# Minibinder variants against a Eubacteriales restriction-modification specificity protein

The target is a type I restriction modification DNA specificity domain-containing protein from Eubacteriales.

Target sequence: MGDLISLQSGQDFAPAEYNDQEIGVPYMTGASCIVKGETVVSRWTQIPRCYAYKGDTLLVCKGSGSGAVVRLTQEKAHIARQFMSLRANEKMTSDFCYYLTGFLSDRIKRNATGLIEGIDRGTVLNQTVFLPPLHEQKKIARFFSKLDFTITAHENMLDTLINERTGLMQRLFI

Starting binder: MESKFDQLEELIENGKKEEAAEVAKEIMSYFGFPFDLERGKKYFKAVFDLIGMDDVDIDDFLKR

Folding the sequences together gives this model.
């Protein structure tokens, strides 16, 4: 993994350093920013320090949501201590990085002993991975994207039965 | 491998569910991901929903 990505650790802000008025750069605070596999922004900062950019994979590395992954859709954001961002280099596509990181997080958690307190930088960087050629990475990511769409559509149907509006039905993409 | 993705799409379109499931298993196995964990099983459930196969024992299917 270390040869394939740039890894950025996050930093927390004090309450005076962020707002809920949409002023400045999105502040990605932690697992609460991940809703149905997508980013949701509720905090902003005018003094961003630890950057992530559109297409980067965000990994929740601390707290009860540890191992959760999401792709950043905002052009840039400041990330909190609960996050690491993984930016793929020229050897790996951003979408493949997202799916690979998800499976690696499961492997890391399975191999953890005792209480899972977090995922450190060294554990991520030292993961050994099989890296297919870029054109194969794109096909793999497209395939998993179709599966994610199926999963999200099914979850939205269940939410509709409980009190939410309907999402897209998977069968519309067969 | 490119033909496998096209083959899968054709098999799904033609309602050949069991054949489509086997091609999907080949695709997912080719890339060496750990598909025996919760995330992998979730994706196989999504595969069976995509194909229209109900009540598949995922663990039994993976052993074939």
């Amino acid at each position: 993994m270390g040869d394939l990505i740039s890894l950025q650790s996050g930093q927390d802000f004090a309450p005076a350093e962020y707002n809920d008025q949409e002023i400045g750069v999105p502040y990605m605070t932690g697992a609460s920013c991940i809703v149905k596999g997508e980013t949701v922004v509720s905090r902003w900062t005018q003094i961003p320090r630890c950057y992530a950019y559109k297409g980067d994979t965000l990994l929740v590395c601390k707290g009860s949501g540890s191992g959760a992954v999401v792709r950043l859709t905002q052009e840039k954001a400041h990330i909190a201590r609960q996050f690491m961002s993984l930016r793929a280099n020229e050897k790996m596509t951003s979408d493949f990085c997202y799916y690979l990181t998800g499976f690696l997080s499961d492997r890391i958690k399975r191999n953890a002993t005792g209480l899972i307190e977090g995922i450190d930088r060294g554990t991520v960087l030292n993961q050994t991975v099989f890296l297919p050629p870029l054109h194969e990475q794109k096909k793999i990511a497209r395939f998993f994207s179709k599966l994610d769409f199926t999963i999200t559509a099914h979850e939205n149907m269940l939410d509709t039965l409980i009190n939410e509006r309907t999402g897209l039905m998977q069968r519309l993409f067969i | 491998m490119e033909s496998k993705f096209d083959q899968l799409e054709e098999l799904i379109e033609n309602g050949k569910k069991e054949e489509a499931a086997e091609v999907a298993k080949e695709i997912m196995s080719y890339f060496g991901f750990p598909f025996d964990l919760e995330r992998g099983k979730k994706y196989f459930k999504a595969v069976f929903d995509l194909i229209g196969m109900d009540d598949v024992d995922i663990d039994d299917f993976l052993k074939r």

All structures and effects on binding described here are computational predictions, not measurements.

## Helix 1 and the loop region

The L8F/F33M variant is predicted to bind tighter than the starting design. In helix 1, F8 keeps leucine's contact with target F143, possibly adding aromatic packing. In the loop, M33 stays against target L100 and F103 but trades F144 for L104, while binder Y30 gains a hydrogen bond to target E136. Both mutations carry forward, their separate effects unknown.

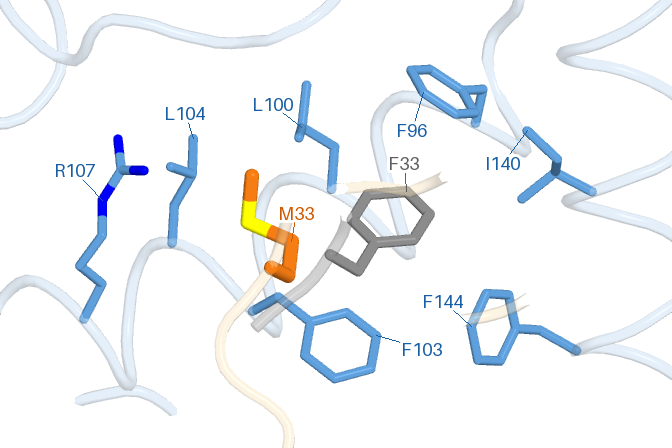
F33M near target L100, F103 and L104, with the old side chain gray, the new one orange and target residues blue. The close-ups each come from a single predicted structure, whose polar contacts are dashed; the description keeps to bonds found in a majority of the models.

For F8Y/R39L, predicted binding weakens relative to the best design so far. Y8 still meets target F143. In helix 3, L39 lies against target F103 and D106 but loses arginine's hydrogen bonds to G67, G102 and D106. Losing these with no polar replacement may be the cost.

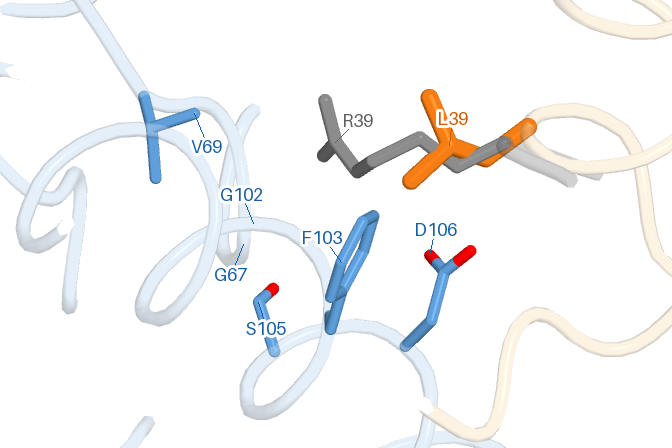
R39L beside target G67, G102, F103 and D106.

E9A/D36R versus the best design so far: weaker in the prediction. Binder E9 loses its salt bridge to target K146, and binder D36 its bridge to target R110. Alanine has no charge to offer, and arginine may repel R110.

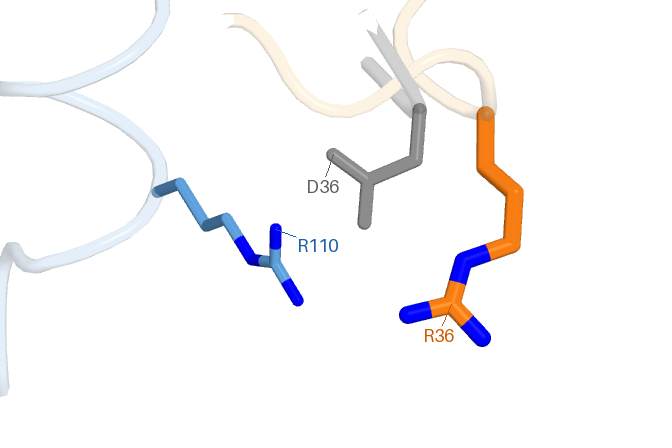
D36R beside target R110.

## Helix 3 and the adjoining loop

If the binder takes E38D/A46L, its complex is expected to form far less readily. No reliable binding arrangement emerges, so the new contacts are unknown. Binder E38 only grazes target D106, whereas A46 sits against target L147 and I151, where leucine may be too bulky.

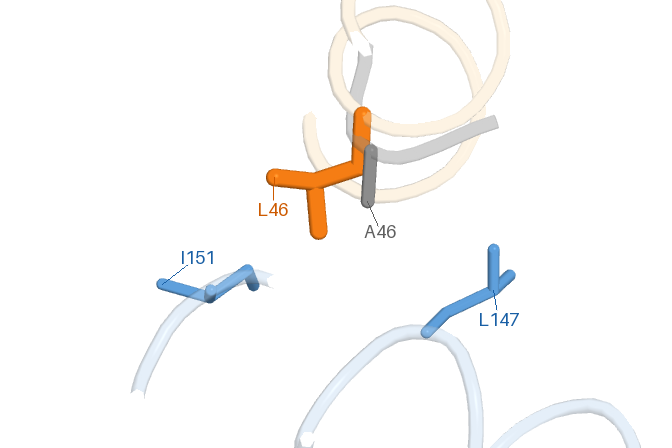
A46L with target L147 and I151.

The E2R/P34S/D36S variant is predicted to bind more weakly than the best design so far. The new loop serines reach target F103 and D106, but the salt bridges from binder E2 to target K139 and from binder D36 to target R110 disappear. The new contacts apparently cannot replace that charge pairing.

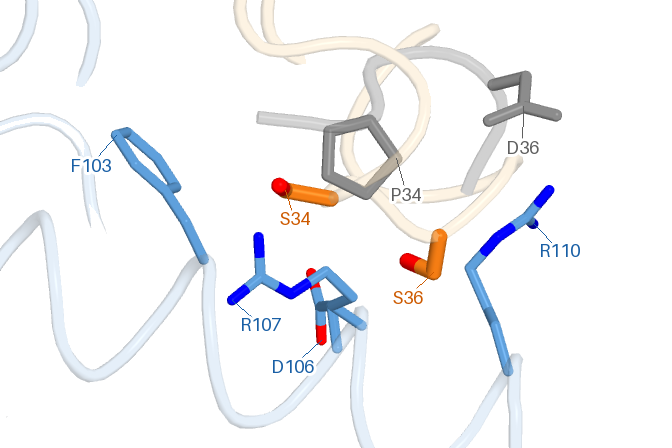
P34S and D36S near target F103, D106 and R110.

## The hydrophobic face of the helices

For F5W/F31L/K42N, the prediction is weakened binding. W5 keeps target F143 but leaves K139 and I140. In helix 2, the smaller L31 no longer reaches target Y99 and L100, and in helix 3, N42 only skims target I151. Poorer nonpolar coverage is a plausible cause.

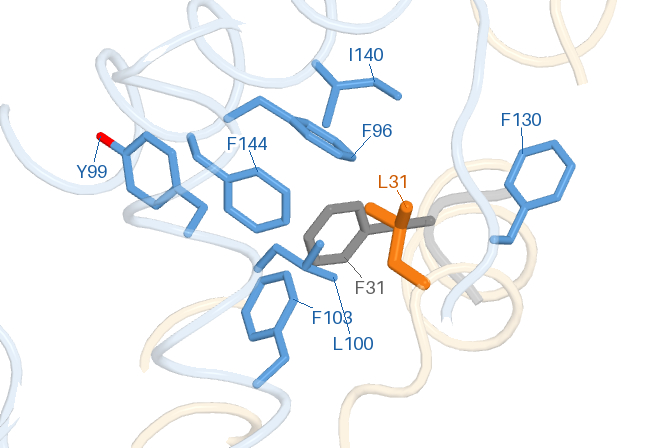
F31L among target F96, Y99, L100, F103, I140 and F144.

F5S/Y43F/A46E versus the best design so far: predicted to be far weaker, with no dependable placement of the binder. The mutations remove the binder ring that covers target I140 and F143, delete the hydroxyl suited to bonding with target D148, and put a charge where alanine meets target L147 and I151. Any could contribute.

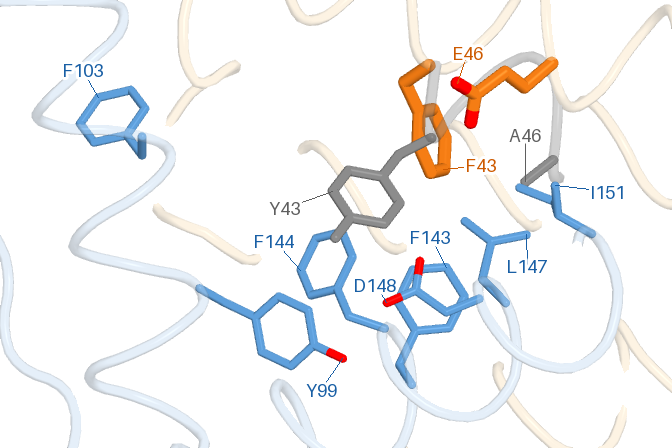
Y43F and A46E near target L147, D148 and I151.

With F31D/E38I/K42A, the complex is expected to form far less readily, and its geometry is uncertain. Aspartate probably suits the oily surroundings of binder F31, including target F103, I140 and F144, very poorly. Binder E38 has little contact to lose, but K42A shortens a side chain that rests on target I151.

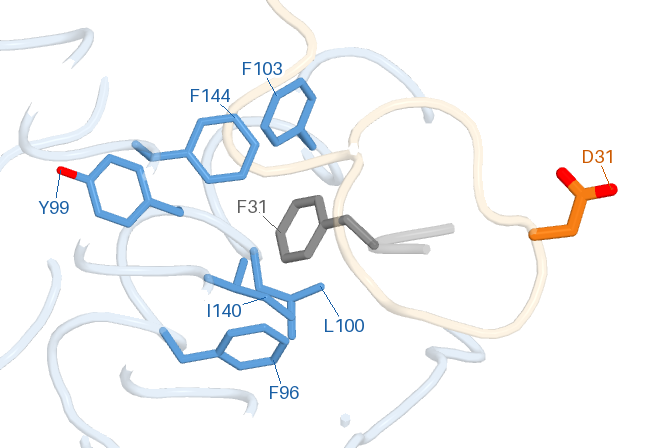
F31D laid onto the earlier design's pose, among target F96, F103, I140 and F144.

The E2N/F5L/F31Y variant is predicted to bind less tightly than the best design so far. N2 lacks the salt bridge to target K139, and L5 misses target F143. Y31 leaves target F103 and F144 for F130 and P132 and hydrogen-bonds to E136, perhaps because its hydroxyl needs a polar partner.

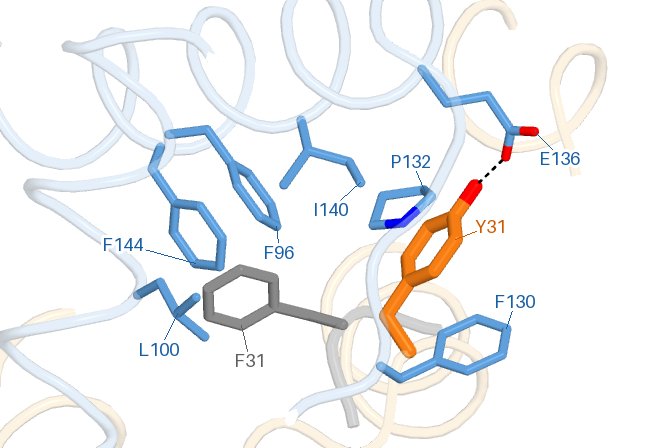
F31Y with target F130, P132, E136 and I140.

For F8Y/M28F/D49F, predicted binding improves. Y8 stays on target F143. In helix 2, F28 keeps target F143 and F144 and extends to L147. In helix 3, F49 rests on target T150, which aspartate scarcely reaches. The added rings may cover this target helix more fully, though no mutation is isolated. All three carry forward.

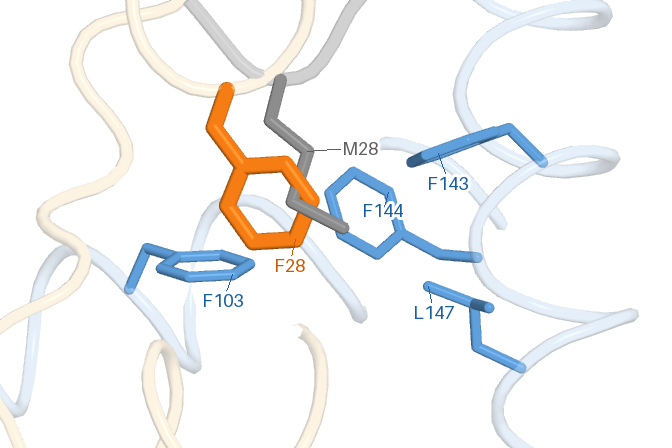
M28F against target F143, F144 and L147.

## Helix 1 and the polar edges

E9G/Y30R/E38Q versus the best design so far: computed to be weaker. G9 gives up the salt bridge to target K146 and may loosen helix 1. In helix 2, R30 only brushes target F130, where tyrosine packs. Q38 remains marginal to target D106, making it a less likely cause.

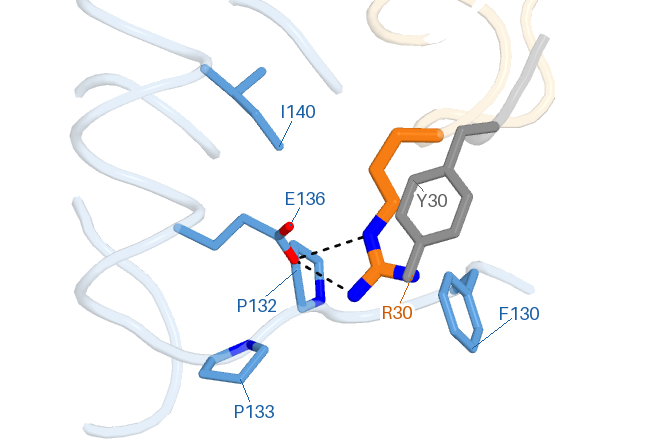
Y30R near target F130, E136 and I140.

If the binder takes F5D/P34L, its complex is expected to form much less readily. D5 keeps target K139 but loses I140 and F143, nonpolar partners ill suited to a carboxylate. L34 loses proline's contact with target F103, and binder E2 no longer pairs with target K139.

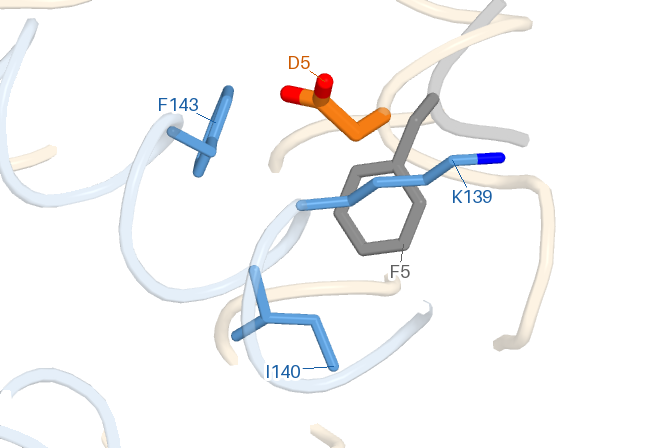
F5D beside target K139, I140 and F143.

The F31I/L37S/R39L variant is predicted to bind tighter than the best design so far. In that design binder F31 contacts only target I140, while I31 also reaches F103 and F144. In the loop, S37 hydrogen-bonds to target D106 and stays against R110. L39 gives up arginine's salt bridge to target D106 and bonds to G67 and G102, but keeps a backbone bond to D106 and meets F103. Since R39L also appears in an earlier losing variant, its effect may depend on neighbors such as S37. All three carry forward.

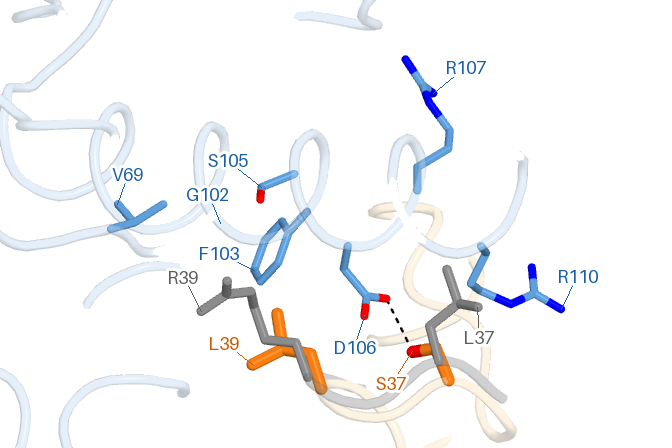
R39L and L37S near target F103, D106 and R110.

## Around target K139, F143 and F144

For E2K/F5S/Y8L, predicted binding weakens greatly. K2 loses target H135 and K139, possibly through charge repulsion. S5 hydrogen-bonds to target E136 but leaves I140 and F143, apparently a poor exchange. L8 still touches target F143.

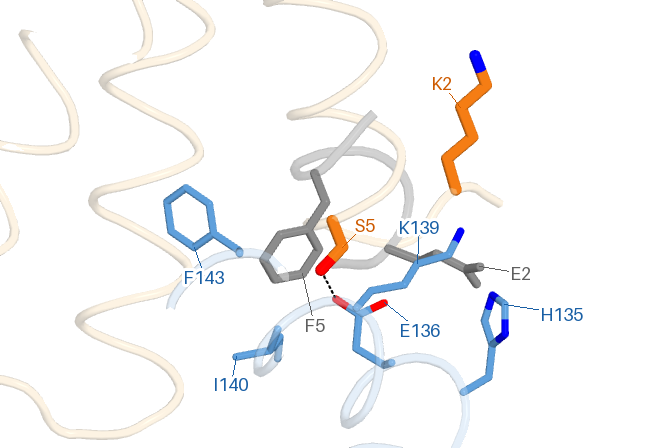
F5S and E2K with target H135, E136, K139 and F143.

F5S/I31F/Y43F versus the best design so far: far weaker in the prediction. S5 again loses target I140 and F143. F43 keeps its packing but cannot hydrogen-bond to target D148. F31 adds target F96 and L100, which seemingly fails to offset these losses.

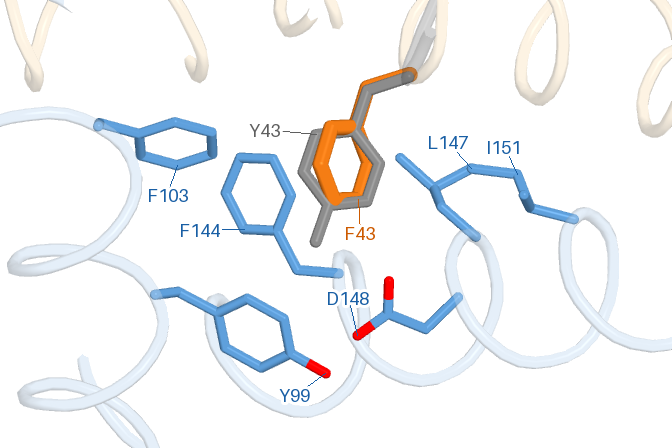
Y43F among target F144, L147, D148 and I151.

With E2Q/F5L/D36Q, the complex is expected to form less readily. L5 keeps the same target partners as phenylalanine here, but Q2 loses target H135 and K139, and Q36 loses the salt bridge to target R110. This suggests that neutral amides cannot stand in for these acids.

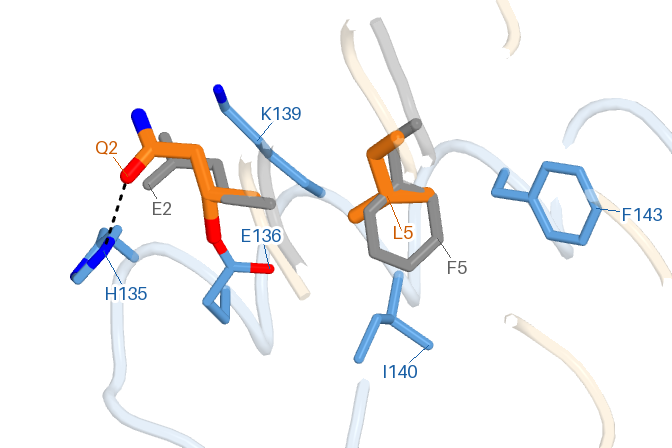
F5L and E2Q near target H135, K139, I140 and F143.

## The whole interface

The best design overall comes from the F31I/L37S/R39L variant and differs from the start by L8Y, M28F, F31I, F33M, L37S, R39L and D49F. It is predicted to bind far better than the start, with a confidently modelled interface.

Final binder: MESKFDQYEELIENGKKEEAAEVAKEIFSYIGMPFDSELGKKYFKAVFFLIGMDDVDIDDFLKR

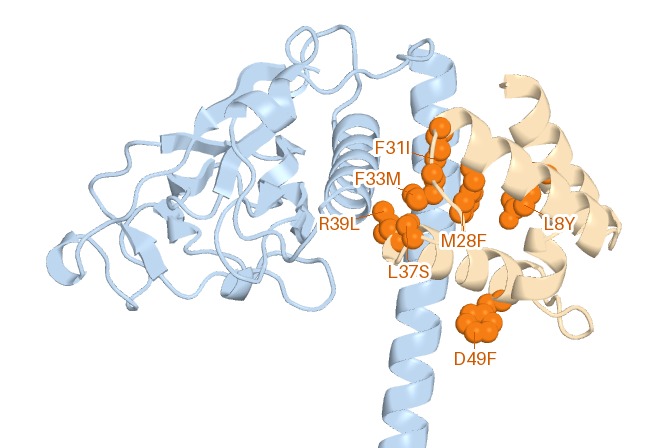
The final complex, with the target pale blue, the binder pale orange and side chains that differ from the start as orange spheres.

The predictions favor broad nonpolar coverage of target F103, I140, F143, F144, L147 and I151, though each position's preference is inferred from grouped mutations. On the binder, this means phenylalanine at 5, aromatics at 8 and 28, a nonpolar side chain such as isoleucine at 31, tyrosine at 43 bonding to target D148, and a small alanine at 46. Binder M33 and L39 cover target F103, and binder F49 reaches target H154.

At the edges, they favor acids at binder 2, 9 and 36, facing target K139, K146 and R110 respectively, and a hydrogen-bond donor at 37 for target D106. They argue against removing those acids, adding bulk or charge at 46, putting aspartate at 31, or replacing F5, especially with a small polar residue.